The target is a VOC (vicinal oxygen chelate) family protein from Parvularcula, possibly a single domain of it.

Target sequence: MARIVGLGGVFYKADDPQGRKAWYEKHLGLHPGDGYAGVEMRWRRPDDPDHQEMSLVSFFDQDTTYLGDAGHPFMLNFVCEGIEGYREKLIADGIEVSDIVDEGYGKFAWFTDPGGVKIEIWEPAQAMPDLPAKG

The site combines strands carrying Phe11, Leu56, Phe60, Glu120 and Trp122 with loops carrying Asp34, Tyr36, Tyr66, Glu103, Tyr105 and Met128. A helical, 92-residue minibinder meets it mainly through its third helix.

Starting binder: MDFKNMTPEEIIAYAKENFEEAKKEFAEVKSMSKEDRKEARREVRRRLFGLKRLLEELKEEHPDSPTVKEIDELLREVNGLHFNLFQMHREQ

Backbone model:
């Protein structure tokens, strides 16, 4: 069934993306992303507790164009199951949605909320690897 | 590499070694400047795509094998590294 599963991330513009990552890691204890400027949070679905899901807070250079044209300093990402069907549902609701892009590790589509905030939905090809237990 | 003469276990062992190489290459990419790492990142991406294809084909050919769980675990790790590599790219 096509659905939104949960928040996949919040992507921000930052003056110093690596420094901001370090601030979140230090003060909020969030797990640092490997090789990119972001921090990760893990959670489990109520109906699939055997796998970890992941949400990001990810930091982008001030001059990025990835966050859209409306001047918002952030965008949202939601994790989706059945992205093809969900895209069709959004279109039937009257929302203009991009074509689906398949990056191999996951599929993506984009649209804009009524306030101009860019929204990315994505469906991973595989569940993300679990973080080790903290002990 | 000619995989048709290899057992599923031999192919998995090859894939694991290849994935260890991908992790070493990713570590090298992380140490490069943004200007210098574009081609190295593409090489890692090609390796990961090849691994994914190899493992998926192996699972398709042996869907009832006890090795399917091991294949799935490795696929998750491959996709995780691919995800990290893509995050690095899109932050430009």
């Amino acid at each position: 069934m096509a659905r939104i599963v949960g928040l996949g991330g919040v992507f921000y513009k930052a003056d110093d993306p690596q420094g901001r990552k370090a601030w979140y890691e230090k003060h909020l204890g969030l797990h640092p992303g490997d090789g990119y400027a972001g921090v990760e949070m893990r959670w489990r679905r109520p109906d699939d507790p055997d796998h970890q899901e992941m949400s990001l807070v990810s930091f982008f250079d001030q001059d990025t164009t990835y966050l859209g044209d409306a001047g918002h300093p952030f965008m949202l990402n939601f994790v989706c199951e059945g992205i093809e069907g969900y895209r069709e549902k959004l279109i039937a609701d009257g929302i203009e949605v991009s074509d689906i892009v398949d990056e191999g590790y996951g599929k993506f589509a984009w649209f804009t909320d009524p306030g101009g905030v860019k929204i990315e939905i994505w469906e991973p090809a595989q569940a993300m690897p679990d973080l080790p237990a903290k002990g | 590499m000619d995989f048709k003469n290899m057992t599923p276990e031999e192919i998995i062992a090859y894939a694991k070694e290849n994935f260890e190489e991908a992790k070493k290459e990713f570590a090298e990419v992380k140490s490069m400047s943004k200007e210098d790492r574009k081609e190295a990142r593409r090489e890692v991406r090609r390796r990961l795509f090849g691994l994914k294809r190899l493992l998926e084909e192996l699972k398709e050919e042996h869907p009832d094998s006890p090795t399917v769980k091991e294949i799935d675990e490795l696929l998750r790790e491959v996709n995780g590294l691919h995800f990290n590599l893509f995050q690095m790219h899109r932050e430009q």

All structures and effects on binding are computed, not measured. Mutated residues belong to the binder, and the partners they touch belong to the target. Each variant is built on, and compared with, the best design so far.

## Variant 1

Q: Glu77 rests on the target's Pro129. Arg90 touches Phe11 and Phe60, hydrogen-bonds to Tyr66 and forms a salt bridge with Glu120. Does mutating glutamate 77 to aspartate and arginine 90 to tyrosine strengthen or weaken the complex?

A: It greatly weakens the predicted complex, leaving no reliable placement for the binder. A rigid ring may fit poorly where flexible arginine lay, but either mutation could be responsible.

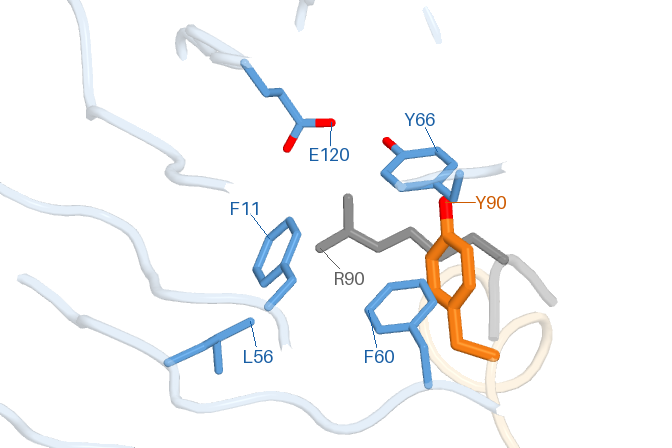
Arginine 90 to tyrosine, overlaid on the earlier pose near Phe60, Tyr66 and Glu120, with the old side chain gray, the new one orange and target residues blue. Here and below, any dashes link polar atoms that lie close in one sampled model; some don't hold up in repeat predictions, and the text doesn't count them.

## Variant 2

Q: Phe26 touches the target's Asp34, while Phe83 nestles among Tyr36, Met54, Leu56, Tyr105, Trp122 and Met128. Is the binder worse after phenylalanine 26 to alanine and phenylalanine 83 to glutamate?

A: Yes, it is predicted to bind far worse, with no trustworthy pose. Burying a carboxylate among those largely nonpolar groups is probably costly, though losing the ring at 26 may also matter.

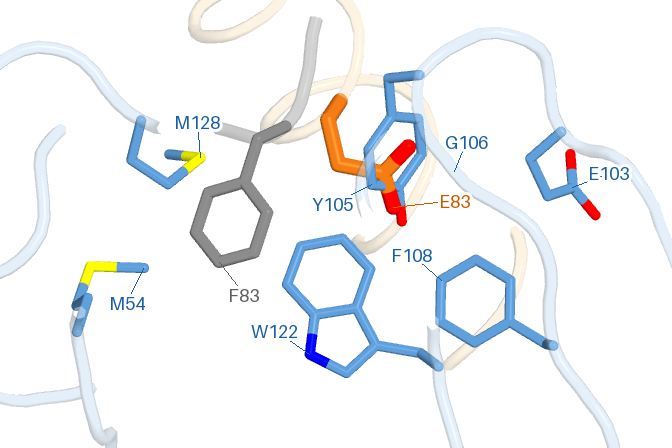
Phenylalanine 83 to glutamate, overlaid on the earlier pose near the target's Met54, Tyr105 and Trp122.

## Variant 3

Q: Is phenylalanine 26 to histidine alone, against the target's Asp34, a gain or a loss?

A: A predicted loss. Histidine only grazes Asp34, and the binder's Lys34 loses its salt bridge to the target's Asp61. The larger, nonpolar ring may support this edge of the interface better.

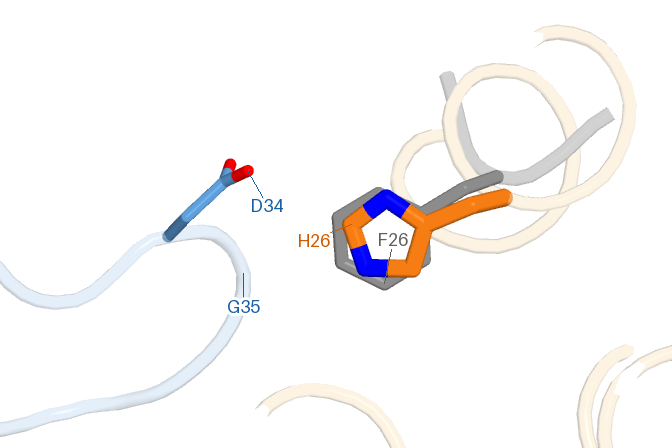
Phenylalanine 26 to histidine beside the target's Asp34 and Gly35.

## Variant 4

Q: Gly80 lies just within reach of the target's Met128 and Pro129. How does glycine 80 to isoleucine change affinity?

A: Predicted affinity is essentially unchanged. Isoleucine settles against Pro129, but the binder's Glu77 loses that contact, so the extra bulk may merely redistribute packing.

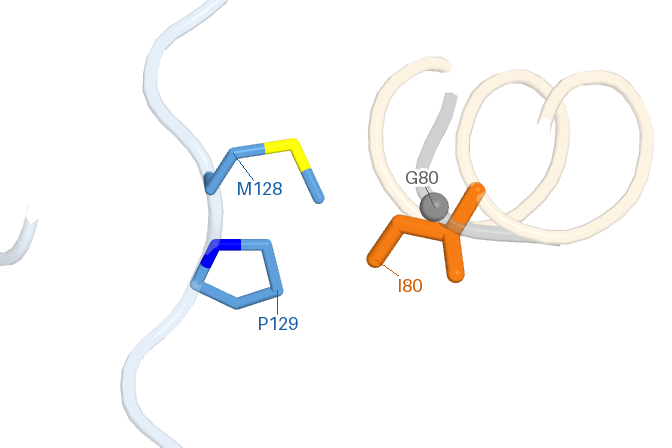
Glycine 80 to isoleucine near the target's Met128 and Pro129.

## Variant 5

Q: Phe86 lies against the target's Glu103 and Tyr105. What is phenylalanine 86 to histidine likely to do to binding?

A: It enhances predicted binding and is carried forward. Histidine keeps both contacts and hydrogen-bonds to Tyr105, as the binder's Gln87 now does too. A polar ring probably suits this spot between a carboxylate and a tyrosine.

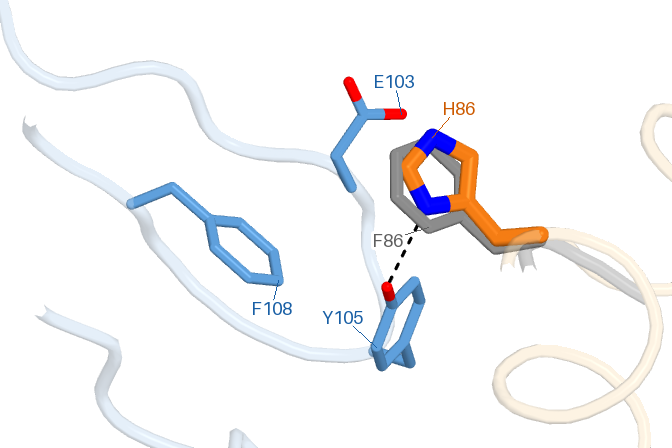
Phenylalanine 86 to histidine among the target's Glu103, Tyr105 and Phe108.

## Variant 6

Q: Arg90 links the target's Tyr66 and Glu120 beside Phe11 and Phe60. Does arginine 90 to leucine strengthen or weaken the complex?

A: It does neither in the prediction. Leucine gives up the salt bridge and hydrogen bond but still leans on Phe60 and Tyr66, suggesting that aliphatic packing supplies much of this position's value.

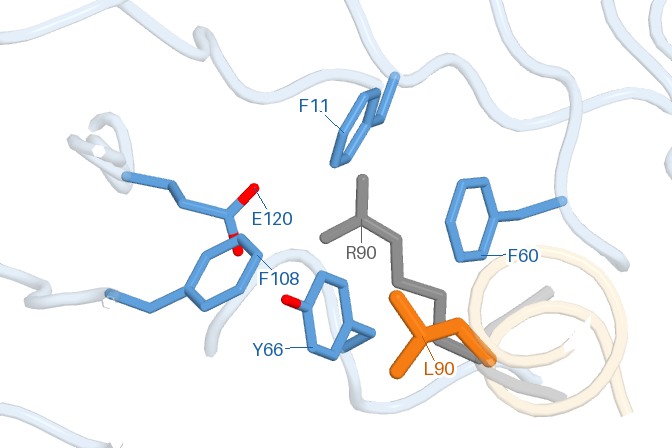
Arginine 90 to leucine near the target's Phe60, Tyr66 and Glu120.

## Variant 7

Q: Asn79 touches the target's Tyr105 and Gln126. Is the binder worse after asparagine 79 to phenylalanine?

A: No, it is expected to bind about the same. The ring additionally reaches Trp122, Pro124, Ala127 and Met128, while the binder's Gln87 loses its hydrogen bond to Tyr105. Broader contact need not mean a better interface.

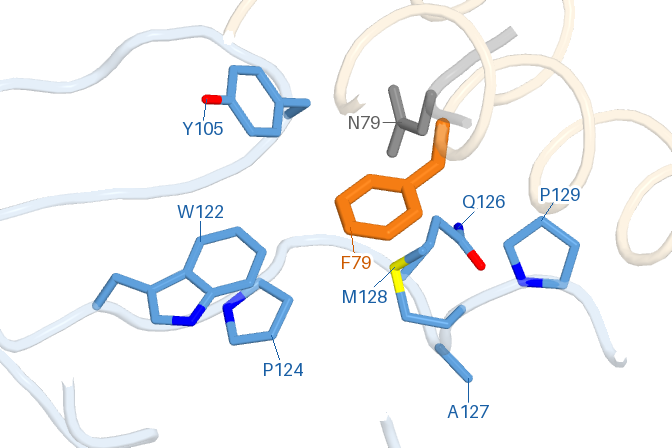
Asparagine 79 to phenylalanine near the target's Tyr105, Trp122 and Met128.

## Variant 8

Q: Asn79 sits by the target's Tyr105 and Gln126, and Gln92 brushes Asp61. Is asparagine 79 to glutamate with glutamine 92 to lysine a gain or a loss?

A: A large predicted loss. Glutamate keeps the same partners, lysine skims Thr64, and the binder's Arg76 loses its bonds to Met128 and Asp130. These changes do not clearly explain so steep a fall.

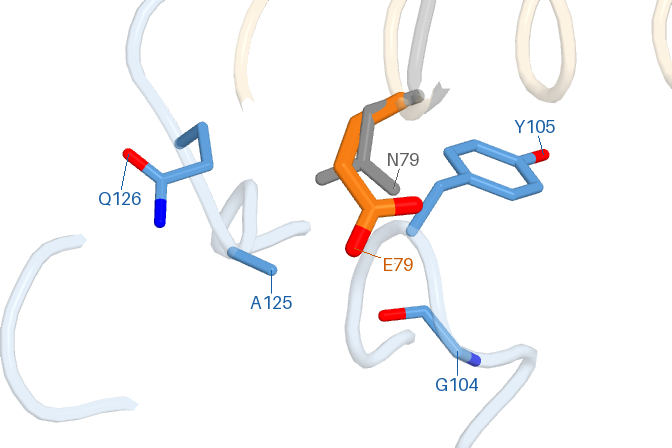
Asparagine 79 to glutamate beside the target's Tyr105 and Gln126.

## Variant 9

Q: Glu91 touches the target's Tyr36, Ala37 and Phe60, hydrogen-bonding to Ser58 and the Ala37 backbone. How does glutamate 91 to glutamine change affinity?

A: It raises predicted affinity and joins the best design so far. Glutamine keeps both hydrogen bonds and adds one to the Phe59 backbone. The likely advantage is that an amide can donate as well as accept, without burying a charge.

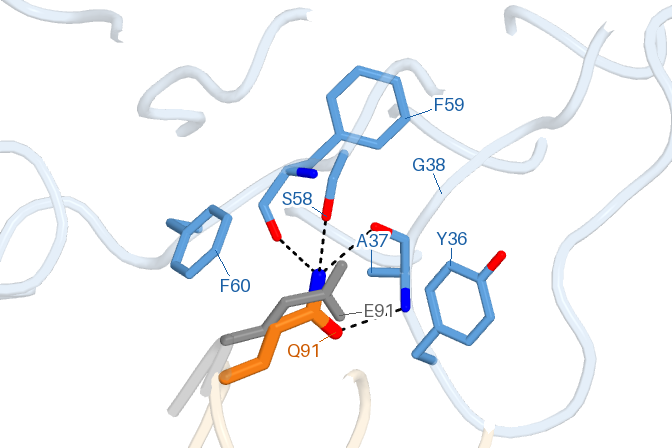
Glutamate 91 to glutamine near the target's Ala37, Ser58 and Phe59.

## Variant 10

Q: Phe26 contacts the target's Asp34, and Gln87 rests on Tyr36 and hydrogen-bonds to Tyr105. What are phenylalanine 26 to leucine and glutamine 87 to arginine likely to do?

A: They sharply diminish predicted binding. Leucine makes no lasting contact, while arginine reaches Phe11 and Leu56 and lacks the Tyr105 bond. Both the missing ring and a charge in nonpolar surroundings could contribute.

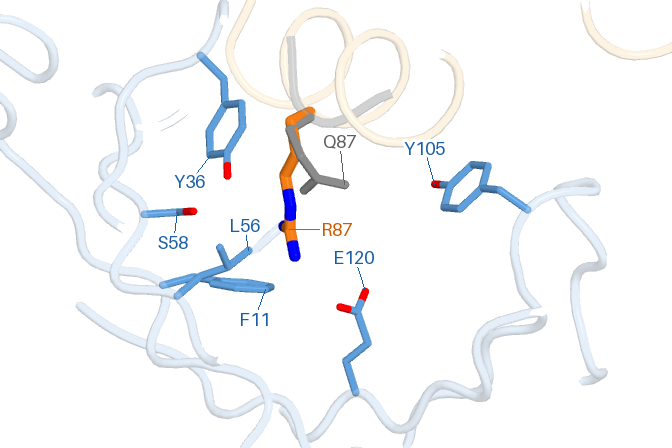
Glutamine 87 to arginine among the target's Phe11, Tyr36 and Leu56.

## Variant 11

Q: His82 leans on the target's Tyr105. Does histidine 82 to phenylalanine strengthen or weaken the complex?

A: Neither, by prediction. Phenylalanine also leans on Tyr105, so the two rings seem interchangeable here.

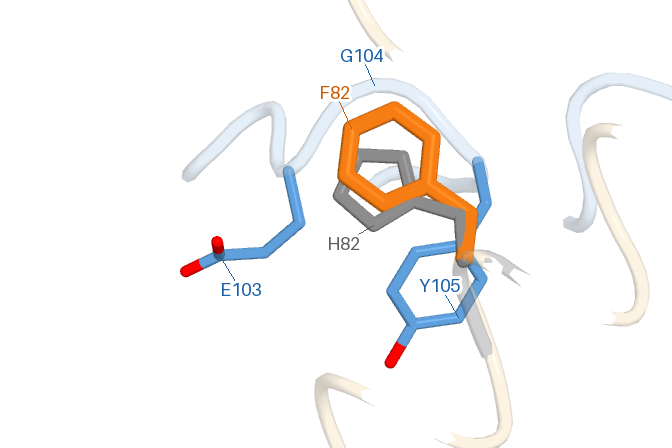
Histidine 82 to phenylalanine beside the target's Glu103 and Tyr105.

## Variant 12

Q: Phe83 contacts the target's Tyr36, Met54, Tyr105, Trp122 and Met128. Arg90 touches Phe60 and bonds to Tyr66 and Glu120. Is the binder worse after phenylalanine 83 to histidine and arginine 90 to lysine?

A: No, it is predicted to bind better, and both mutations are kept. Histidine trades Trp122 for Leu56. Lysine retains the aromatic packing and salt bridge, though not the Tyr66 hydrogen bond. Slimmer side chains may let the helix seat better, but the credit cannot be divided.

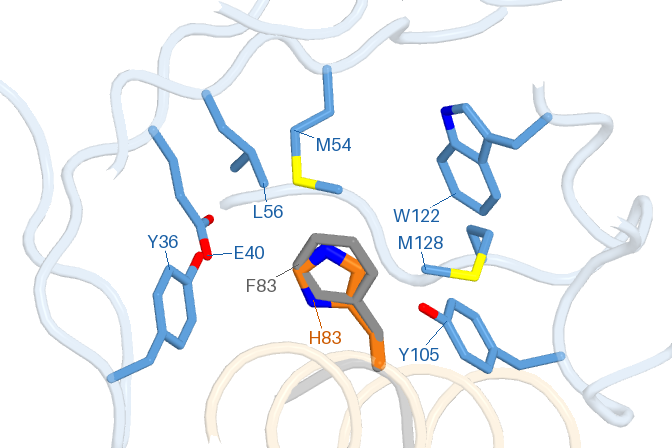
Phenylalanine 83 to histidine among the target's Tyr36, Met54, Leu56, Tyr105 and Met128.

## Variant 13

Q: His83 fills the pocket by the target's Tyr36 and Met54, while Gln87 touches Tyr36 and Leu56 and hydrogen-bonds to Tyr105. Is histidine 83 to tyrosine with glutamine 87 to isoleucine a gain or a loss?

A: A loss, as modelled. Tyrosine swaps Tyr36 for Trp122, and isoleucine reaches Phe11 but cannot hydrogen-bond to Tyr105. Crowding at 83, the missing bond, or both may be responsible.

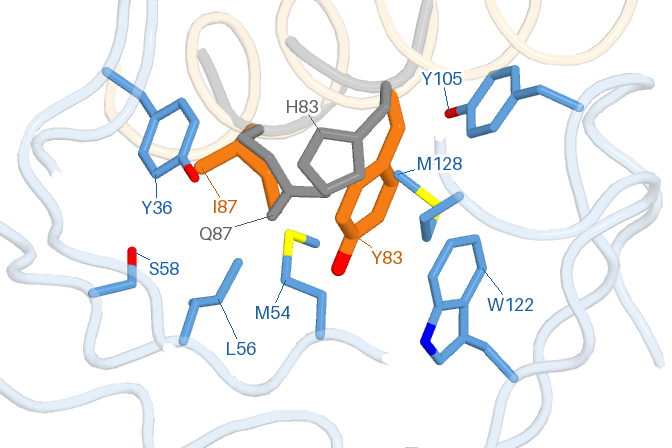
Histidine 83 to tyrosine and glutamine 87 to isoleucine near the target's Tyr36, Leu56 and Tyr105.

## Variant 14

Q: His82 now hydrogen-bonds to the target's Glu103 backbone as well as touching Tyr105. How does histidine 82 to serine change affinity?

A: It leaves predicted affinity about level. Serine keeps only the Tyr105 contact, so both the ring and its hydrogen bond appear dispensable.

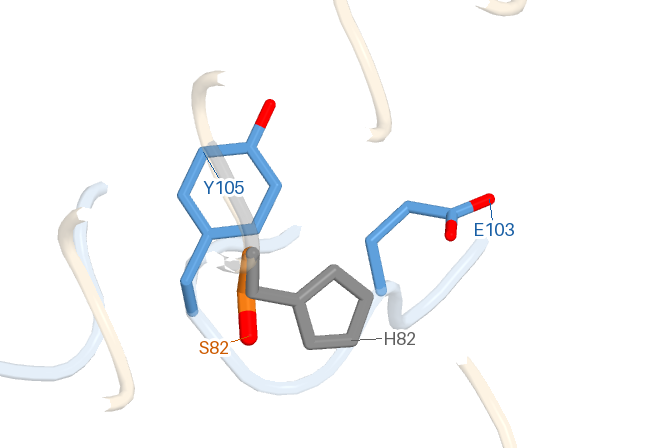
Histidine 82 to serine beside the target's Glu103 and Tyr105.

## Variant 15

Q: Asn84 sits against the target's Asp34. What is asparagine 84 to glutamate likely to do to binding?

A: It greatly diminishes predicted binding. The new carboxylate lies close to both Asp34 and Glu40, the pose shifts, and the binder's Lys52 and Arg76 lose contacts. Repulsion between like charges is the probable cause.

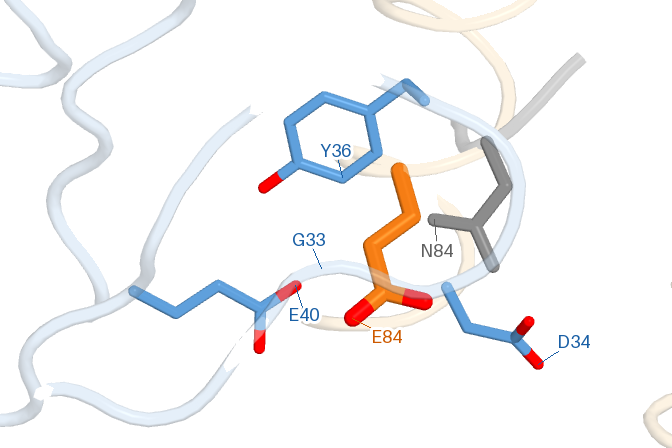
Asparagine 84 to glutamate near the target's Asp34, Tyr36 and Glu40.

## Variant 16

Q: Phe49, on the second helix, covers the target's Glu103 and Gly104, and Met88 touches Gly35. Do phenylalanine 49 to lysine and methionine 88 to leucine strengthen or weaken the complex?

A: They do neither in the model. Lysine hardly reaches Glu103 and forms no salt bridge, while leucine packs against Tyr36 instead of Gly35. The original contacts may be minor, or the changes may offset each other.

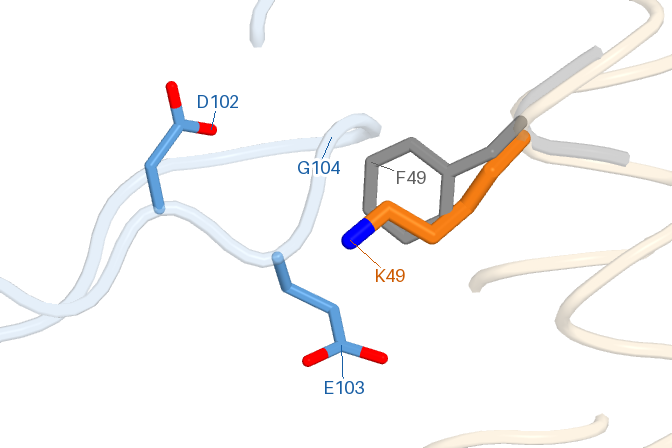
Phenylalanine 49 to lysine near the target's Glu103 and Gly104.

## Variant 17

Q: Phe49 and His82 both contact the target's Glu103, and touch Gly104 and Tyr105 respectively. Is the binder worse after phenylalanine 49 to lysine and histidine 82 to serine?

A: No, predicted binding is about the same. Lysine again just brushes Glu103, and serine stays on Tyr105. Since serine alone is also neutral, the ring at 49 probably contributes little.

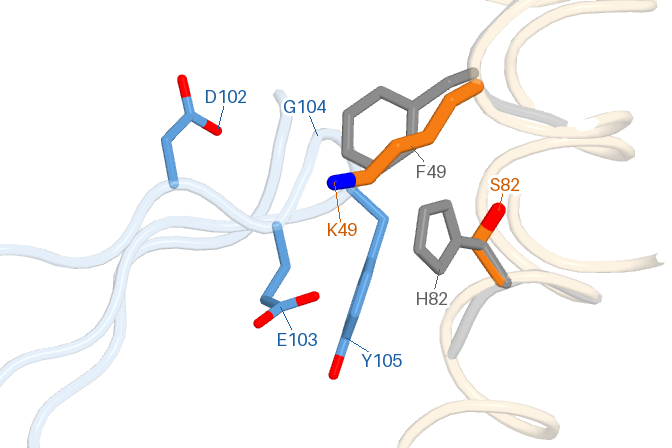
Phenylalanine 49 to lysine and histidine 82 to serine along the target's Asp102 to Tyr105.

## Variant 18

Q: Asn79 touches the target's Tyr105 and hydrogen-bonds to the Ala127 backbone. Is asparagine 79 to aspartate a gain or a loss?

A: The prediction is a wash. Aspartate stays on Tyr105 and hydrogen-bonds to Gln126 instead, apparently an even trade. Negative charge at 79 is therefore unlikely to explain variant 8 by itself.

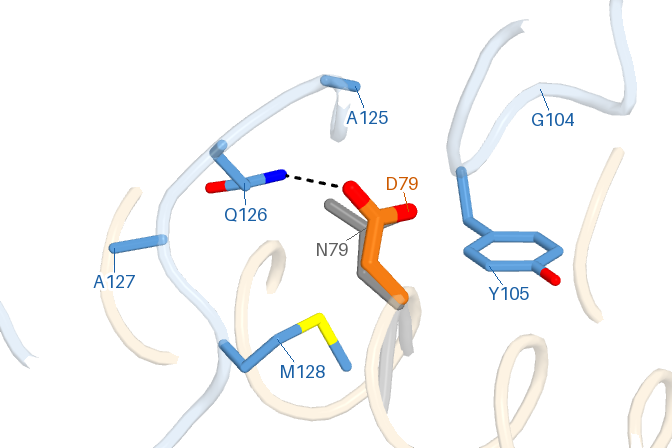
Asparagine 79 to aspartate near the target's Tyr105, Gln126 and Ala127.

## What this target wants

The best design overall is variant 12, which combines phenylalanine 83 to histidine, phenylalanine 86 to histidine, arginine 90 to lysine and glutamate 91 to glutamine. Its modelled interface is confident, and it is predicted to bind far better than the starting design.

Final binder: MDFKNMTPEEIIAYAKENFEEAKKEFAEVKSMSKEDRKEARREVRRRLFGLKRLLEELKEEHPDSPTVKEIDELLREVNGLHHNLHQMHKQQ

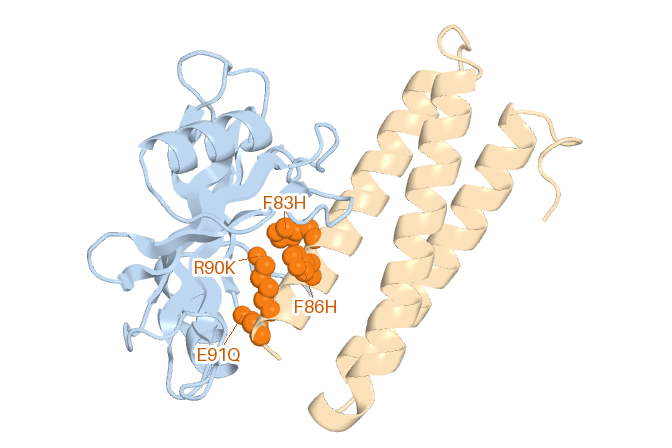
The final complex, with the target pale blue, the binder pale orange and the side chains that differ from the start as orange spheres.

The predictions favor an interface carried by binder positions 83, 86, 87, 90 and 91. Position 83 suits a compact ring in the pocket around the target's Tyr36, Met54 and Leu56. Histidine 86 and glutamine 87 supply hydrogen bonds to the target's Tyr105, and a neutral amide at 91 engages the Ala37 and Phe59 backbone. Position 90 suits an aliphatic stem against the target's Phe60 and Tyr66, with the Glu120 salt bridge apparently optional. Histidine 83 and lysine 90 are supported only as a pair.

The predictions also favor keeping the binder's Phe26 and avoiding negative charge at 84, beside the target's Asp34 and Glu40. Glutamate or tyrosine at 83, arginine or isoleucine at 87, tyrosine at 90, and glutamate 79 with lysine 92 all warrant caution, although each is seen only in a double mutant. Binder positions 49, 79, 80, 82 and 88 tolerate some substitutions, but none tried there brings a predicted gain.